An exposed strand edge needs hydrogen-bond partners, the hydrophobic side chains beside it need cover, and a neighbouring helix presents both an acid and a base. A binder must handle all three at this site on a MoaD/ThiS family protein from the TACK group of archaea.

Target sequence: MAESRVEVEFTGPFREVCKCRSFSLNVVEISLLDLVNELGNRFGEAFGRRLGLDNGRYDGEAATVIVNGIVVEGSKLKEKVVKSGDRVVFAPSLAGGG

Starting nanobody: QVQLQESGGGLEQPGGSLRLSCATSGVILSRYATGWYRQAPGKQRELVATFLRGGYELYADFVEGRFTISRDNAKNTVYLQMNGLRPEDTAVYYCHAFRYDRRTGETTEYWGQGTQVTVSS

Computed backbone of the complex, before any changes:
């Protein structure tokens, strides 16, 4: 039970939106899209806006979502499965785009 | 009017246990991200543990496996089992129910009045 955990870390503006540095989620596996949707439902419009979330995709110019140190493309949320023991990081965009 | 009713707070010794309850008759809590925040004097209110709308359990790092959130949907009640209590767990604990409707942009949020948990040094 306690062994079935995904760790979620918030950096930059995501810490302010979520009021925490990190959480654990008790789950064996979850798609990254489902995780993002659950967090949006919990933290509201500010979370989704920070990601540039639209139609199941996130905006890589607004944010970066990282699973076990590997960036997940904004169009790949549904296809990426996050498993127990994985670490998901929500961060500001990598480039100084704008 | 919706009233979230917390109970189960009190004074405990380090290493002790408490079980907090949150109930209401005004809304169906399982349709909300329902859980617990806490606020110690001079600190910001912080999330402790919550059910997400899809039923997943989310725990703050400082919980370190000591607290377990649970619910009884038939009783429309959410619980926080707090084990291994430490003096730094001393705070007012608030029940919180939150729902964001992506279709309409509407936010619905309810807070309880809080219940004091005090862990002696």
């Amino acid at each position: 039970m306690a062994e079935s955990r995904v760790e979620v870390e918030f950096t930059g503006p995501f810490r302010e939106v979520c009021k925490c540095r990190s959480f654990s989620l008790n789950v064996v596996e979850i798609s990254l899209l489902d995780l993002v949707n659950e967090l949006g439902n919990r933290f509201g419009e500010a979370f989704g806006r920070r990601l540039g979330l639209d139609n199941g995709r996130y905006d890589g110019e607004a944010a970066t979502v990282i699973v076990n140190g590997i960036v997940v493309e904004g169009s790949k949320l549904k296809e990426k499965v996050v498993k127990s023991g994985d670490r998901v990081v929500f961060a500001p965009s990598l480039a100084g785009g704008g | 009017q919706v009233q979230l009713q917390e109970s189960g707070g009190g004074l405990e010794q380090p290493g002790g246990s408490l079980r907090l309850s949150c109930a209401t008759s005004g809304v169906i809590l399982s349709r909300y991200a329902t859980g617990w925040y806490r606020q110690a004097p001079g600190k910001q209110r912080e999330l402790v543990a919550t059910f997400l709308r899809g039923g997943y359990e989310l725990y703050a790092d400082f919980v370190e496996g000591r607290f377990t959130i649970s619910r009884d949907n038939a009783k429309n009640t959410v619980y926080l089992q707090m084990n291994g209590l430490r003096p730094e767990d001393t705070a007012v604990y608030y029940c919180h129910a939150f729902r964001y409707d992506r279709r309409t942009g509407e936010t619905t949020e309810y807070w309880g009045q809080g219940t004091q948990v005090t862990v002696s040094s």

Numbering runs sequentially along each chain, without an antibody scheme. Initially, the nanobody's CDR2 pairs with the target strand at Ser24 and Asn26 and reaches the helix at Glu38, while residues from all three CDRs and the framework surround target Arg42.

Every structure here, like every gain, loss or tie, is a computed estimate rather than a measurement. Each variant mutates the parent sequence, meaning the best nanobody so far.

## Position 58

What does proline in place of Leu58 do? Predicted affinity decreases sharply. This CDR2 leucine rests against target Phe23 and Leu25, and the variant has no reliable placement. Proline probably both reduces that hydrophobic cover and distorts the backbone paired with the target strand.

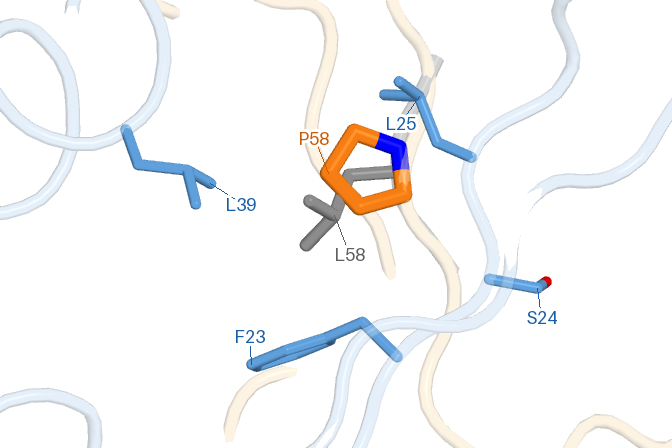
Proline (orange) in place of Leu58 (gray), overlaid on the parent pose, with target Phe23, Ser24, Leu25 and Leu39 in blue. Each close-up shows one of several predicted models, with close polar atoms joined by dashes; the text counts only contacts that most of the models share.

## Positions 59 and 98

What about methionine in place of Tyr59 and glutamate in place of Phe98? The variant scores far below the parent sequence, with no dependable pose. Tyr59 bonds to target Ser24 backbone to backbone, while Phe98 in CDR3 covers target Asn41 through Gly44. Burying a charge there may be costly, but either mutation could be responsible.

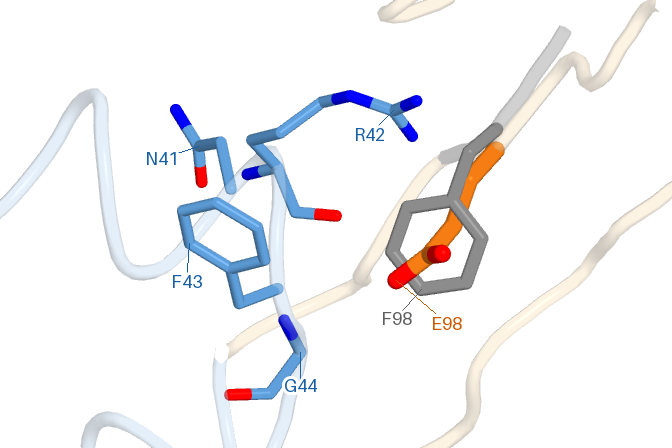
Glutamate in place of Phe98, beside target Asn41 through Gly44.

## Position 54

How does serine in place of Gly54 fare? It is predicted to bind better and is carried forward. This CDR2 position keeps its backbone hydrogen bond to target Glu38, and the new hydroxyl also bonds to that acid. The gain apparently outweighs changes elsewhere: binder Tyr37 and Asp61 lose hydrogen bonds to target Arg42 and Ser22, respectively, and Asp61 nears the target's like-charged Glu7.

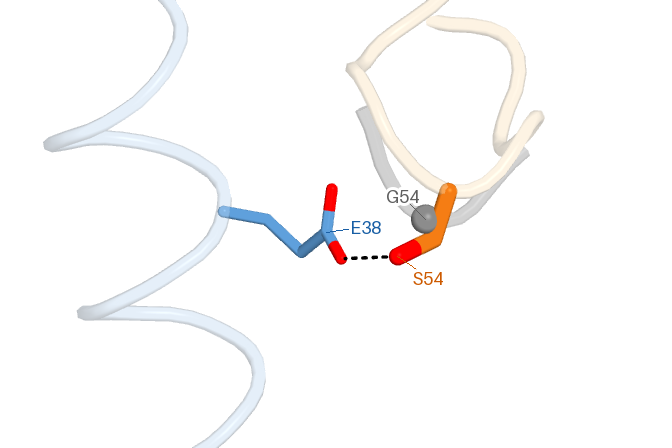
Serine in place of Gly54, with target Glu38.

## Positions 33 and 98

What follows from methionine in place of Ala33 and leucine in place of Phe98? Predicted affinity increases, and both join the parent sequence. Met33 in CDR1 reaches target Asn41 as well as Arg42, while Leu98 keeps Arg42 but gives up Gly44.

Elsewhere, binder Tyr37 regains its hydrogen bond to Arg42 as Thr50 loses its hold there. Binder Leu58 gains contact with target Leu25 and Phe43, and binder Leu47 leaves Phe43. The fit around the helix may improve, though neither mutation can be credited alone.

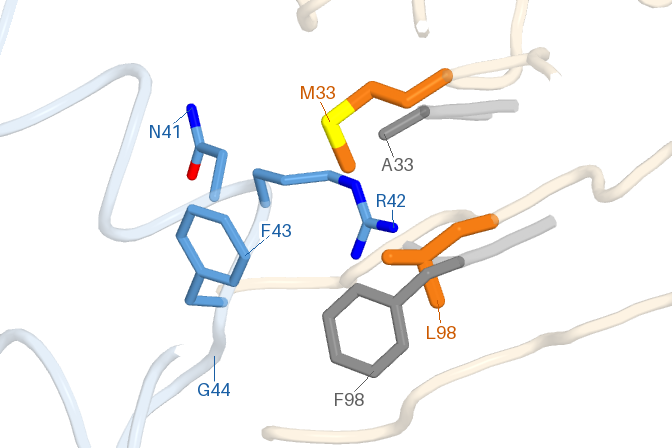
Methionine in place of Ala33 and leucine in place of Phe98, with target Asn41 through Gly44.

## A ring at 98

Does tyrosine in place of Leu98 make a difference? It scores about level with the parent sequence, so leucine stays. Both side chains lie against target Arg42, and the ring and hydroxyl find no additional partner.

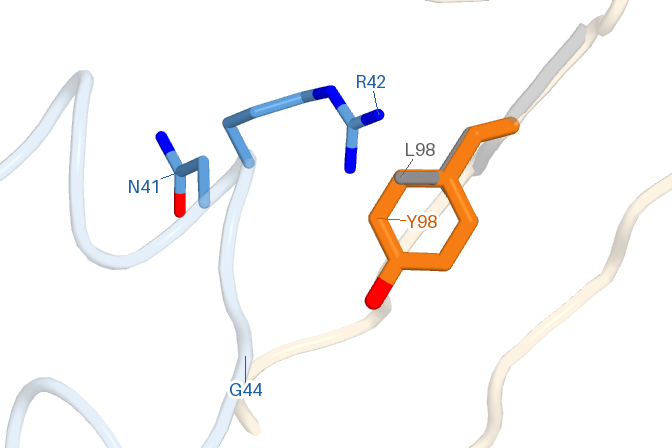
Tyrosine in place of Leu98, near target Asn41, Arg42 and Gly44.

## A charge at 98

And arginine in place of Leu98? This variant comes out far behind in the prediction, without a settled binding mode. Leucine offers target Arg42 a neutral surface, whereas another arginine would probably repel it.

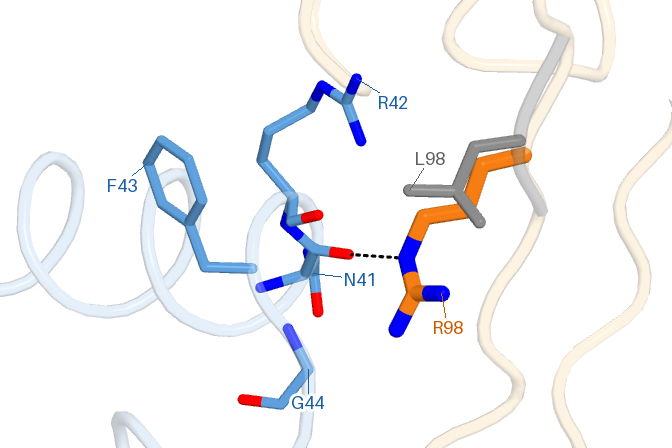
Arginine in place of Leu98, with target Asn41 through Gly44.

## Position 57

What happens with methionine in place of Glu57? The variant is predicted to bind much worse, and its placement is uncertain. Glu57 in CDR2 holds target Asn26 through both backbone pairing and a further hydrogen bond. Methionine is a poor partner for an amide, which suggests that the polar side chain matters.

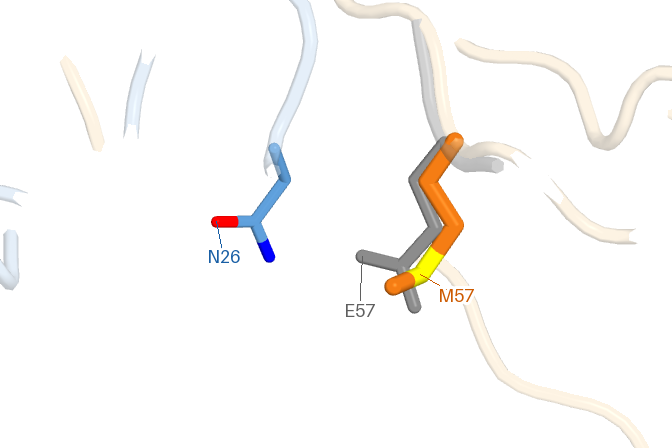
Methionine in place of Glu57, overlaid on the parent pose beside target Asn26.

## Position 56

How does the site respond to arginine in place of Tyr56? Predicted affinity decreases steeply. The CDR2 tyrosine lies across target Leu25, Val27, Ile30 and Glu38. Arginine could in principle pair with the acid, but no convincing complex emerges, perhaps because the rest of this patch is hydrophobic.

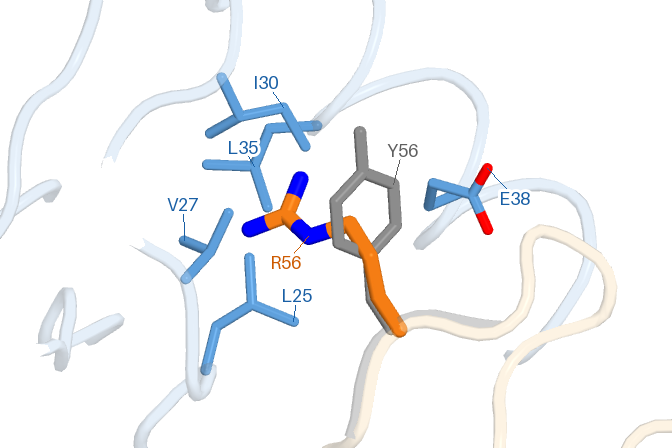
Arginine in place of Tyr56, superimposed on the parent pose near target Leu25, Val27, Ile30 and Glu38.

## Positions 56 and 58

What of aspartate in place of Tyr56 with tyrosine in place of Leu58? The pair badly underperforms in silico and cannot be placed reliably. Aspartate would bring charge to the patch around target Leu25 and Val27, and tyrosine may crowd leucine's space among target Phe23, Leu25 and Phe43. Their effects cannot be separated.

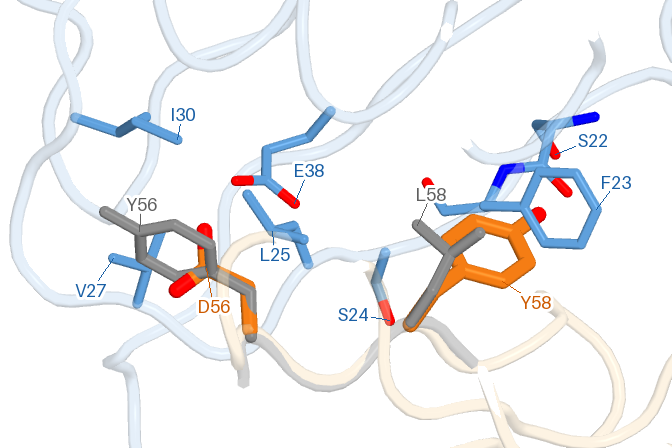
Aspartate in place of Tyr56 and tyrosine in place of Leu58, overlaid on the parent pose with target Phe23, Leu25, Val27 and Ile30.

## Positions 52 and 98

Where do arginine in place of Leu52 and isoleucine in place of Leu98 lead? The variant scores far below the parent sequence, with its pose unresolved. Both leucines touch target Arg42, and Leu52 in CDR2 also meets Glu38. Repulsion between arginines is plausible, although isoleucine's different branching could contribute.

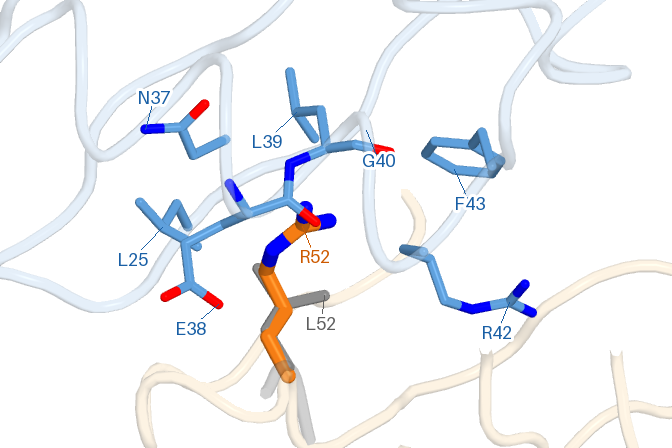
Arginine in place of Leu52, set on the parent pose near target Glu38, Leu39 and Arg42.

## A charge at 54

What does aspartate in place of Ser54 change? It is predicted to bind far worse, and no trustworthy pose results. Serine can donate a hydrogen bond to target Glu38. Aspartate's side chain cannot, and its negative charge likely repels the glutamate.

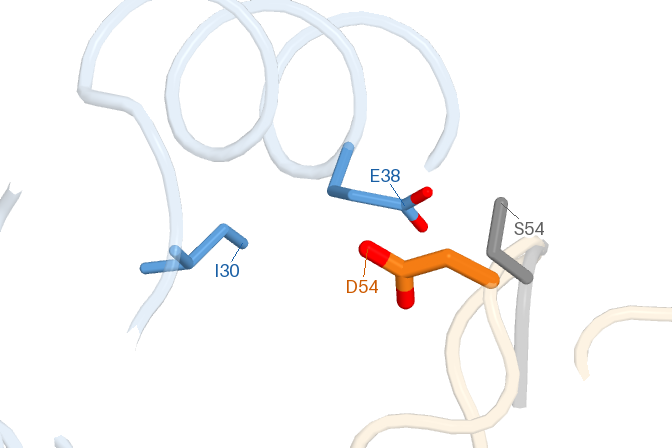
Aspartate in place of Ser54, overlaid on the parent pose with target Ile30 and Glu38.

## A ring at 52

How does phenylalanine in place of Leu52 compare? It comes out far behind in the prediction, lacking a clear docking position. Leucine fits against target Glu38 and Arg42, where a rigid ring may be too bulky despite being similarly hydrophobic.

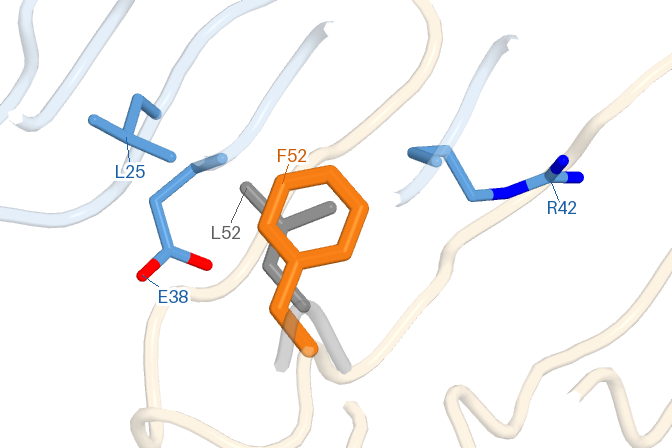
Phenylalanine in place of Leu52, superimposed on the parent pose with target Leu25, Glu38 and Arg42.

## Position 59

What is the effect of aspartate in place of Tyr59? Predicted affinity decreases greatly, and the complex becomes uncertain. Tyr59 pairs with the backbone of target Ser24 and, in this parent, leans on Asn26. Aspartate removes the ring and is less inclined to form strands, so it may undermine the backbone pairing too.

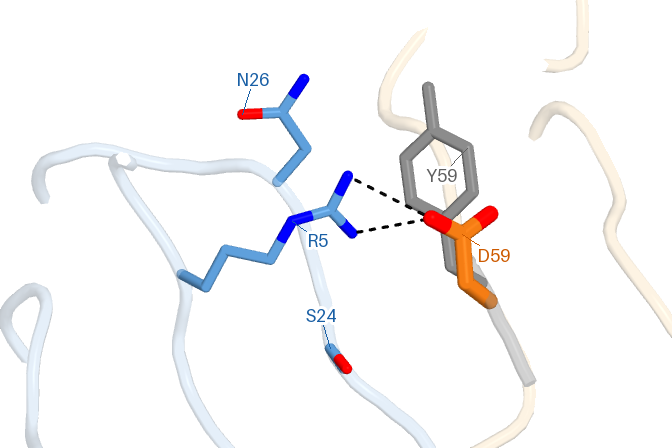
Aspartate in place of Tyr59, near target Arg5, Ser24 and Asn26.

## Position 96

What comes of tyrosine in place of His96? The variant heavily underperforms in silico, with no well-defined pose. This CDR3 histidine only grazes target Arg42, so its contacts do not explain the loss. A larger ring might disturb the nanobody's own packing.

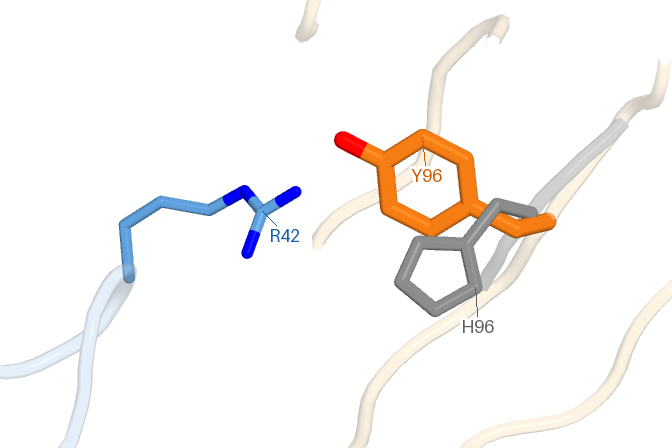
Tyrosine in place of His96, laid over the parent pose beside target Arg42.

## Returning to 59 and 98

How do arginine in place of Tyr59 and glutamine in place of Leu98 perform? Together they are predicted to bind much worse, and their contacts cannot be assigned. The first alters the strand facing target Ser24 and Asn26, and the second makes a hydrophobic neighbour of target Arg42 polar. Either could account for the result.

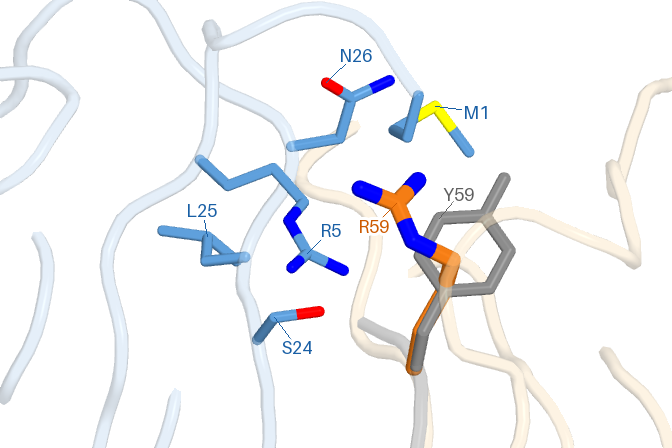
Arginine in place of Tyr59, overlaid on the parent pose near target Arg5, Ser24 and Asn26.

## Positions 59 and 96

What about histidine in place of Tyr59 with phenylalanine in place of His96? The variant scores far below the parent sequence and finds no reliable fit. Keeping rings at both positions is evidently not enough. The cause could lie beside target Ser24 and Asn26, near His96's faint contact with target Arg42, or both.

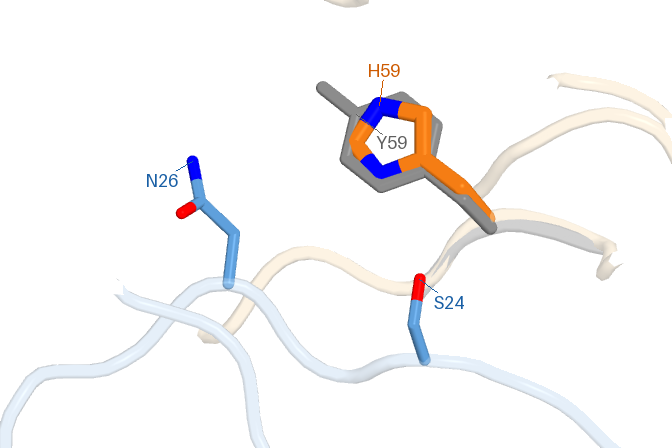
Histidine in place of Tyr59, set on the parent pose with target Ser24 and Asn26.

## Position 50

What does leucine in place of Thr50 bring? Predicted affinity decreases sharply, leaving the pose in doubt. This CDR2 threonine now only brushes target Arg42, so lost contact explains little. The longer leucine may crowd the space that the arginine occupies.

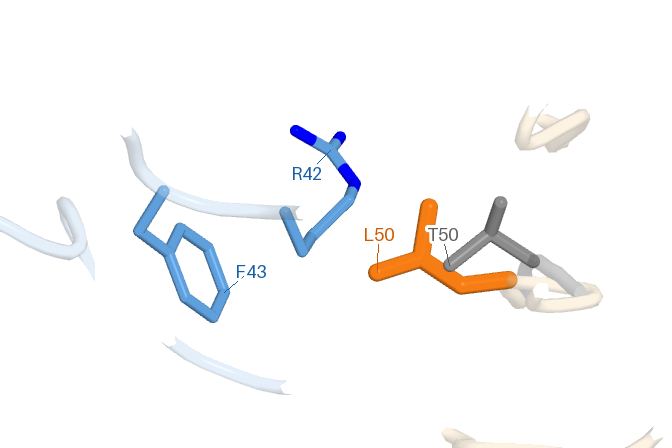
Leucine in place of Thr50, superimposed on the parent pose with target Arg42 and Phe43.

## Positions 53 and 58

How do lysine in place of Arg53 and isoleucine in place of Leu58 fare? They come out behind in the prediction. Lys53 preserves the backbone hydrogen bond to target Glu38 and the contact with Asn41. Ile58 keeps target Phe23 and Leu25 but misses Phe43, and binder Leu47 loses Phe23. Thinner hydrophobic cover is a plausible cause, though neither mutation is tested alone.

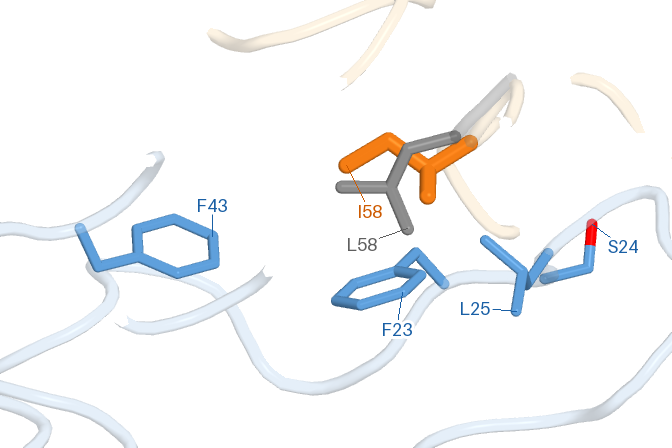
Isoleucine in place of Leu58, with target Phe23, Ser24, Leu25 and Phe43.

## A branched chain at 56

What happens with isoleucine in place of Tyr56? It outperforms the parent sequence in silico and is kept. Isoleucine retains target Leu25 and Val27 while giving up Ile30 and Glu38. Those contacts alone do not explain the gain, but a compact, strand-favoring side chain may suit this aliphatic patch.

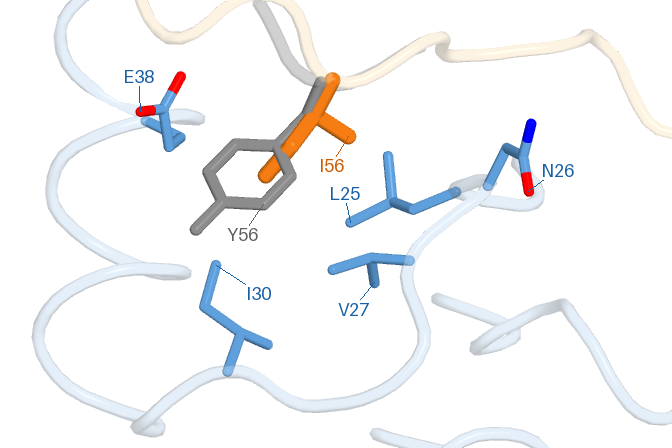
Isoleucine in place of Tyr56, near target Leu25, Val27, Ile30 and Glu38.

## The resulting design

The best design overall has methionine in place of Ala33, serine in place of Gly54, isoleucine in place of Tyr56 and leucine in place of Phe98. It is predicted to bind far better than the starting nanobody, with a confidently modelled interface.

Final sequence: QVQLQESGGGLEQPGGSLRLSCATSGVILSRYMTGWYRQAPGKQRELVATFLRSGIELYADFVEGRFTISRDNAKNTVYLQMNGLRPEDTAVYYCHALRYDRRTGETTEYWGQGTQVTVSS

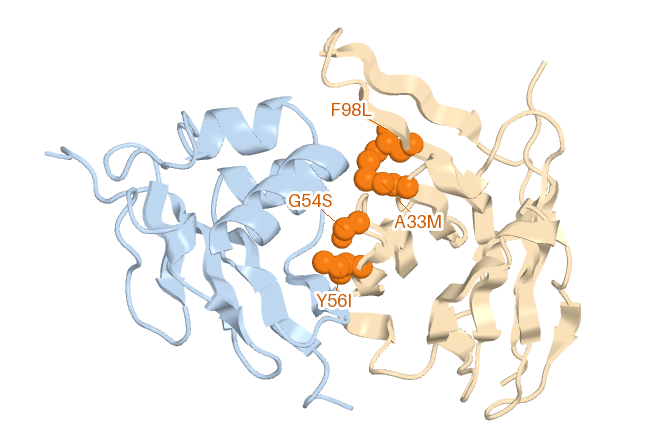
The whole final complex, with the target pale blue, the binder pale orange and side chains that differ from the start as orange spheres.

## What the target asks of a binder

Along the target strand, the predictions favor an intact CDR2 backbone, with binder Glu57 pairing with Asn26 and Tyr59 with Ser24, and both side chains retained. Alternating with them, aliphatic Ile56 covers target Leu25 and Val27, and Leu58 covers Phe23, Leu25 and Phe43. Framework Leu47 and Asp61 extend the interface at target Phe23 and Ser22.

At the helix, they favor a small hydrogen-bond donor at binder position 54, joining the Arg53 backbone in holding target Glu38. Target Arg42 is best surrounded by uncharged binder residues: Met33, Leu52, leucine or tyrosine at 98, and Tyr37 as a hydrogen-bond partner.

The predictions disfavor like charges beside target Glu38 or Arg42. In the binder they also disfavor charge at 56, methionine at 57, proline at 58, aspartate at 59 and extra bulk at 50, 52 or 96, even where the existing residue makes little contact with the target.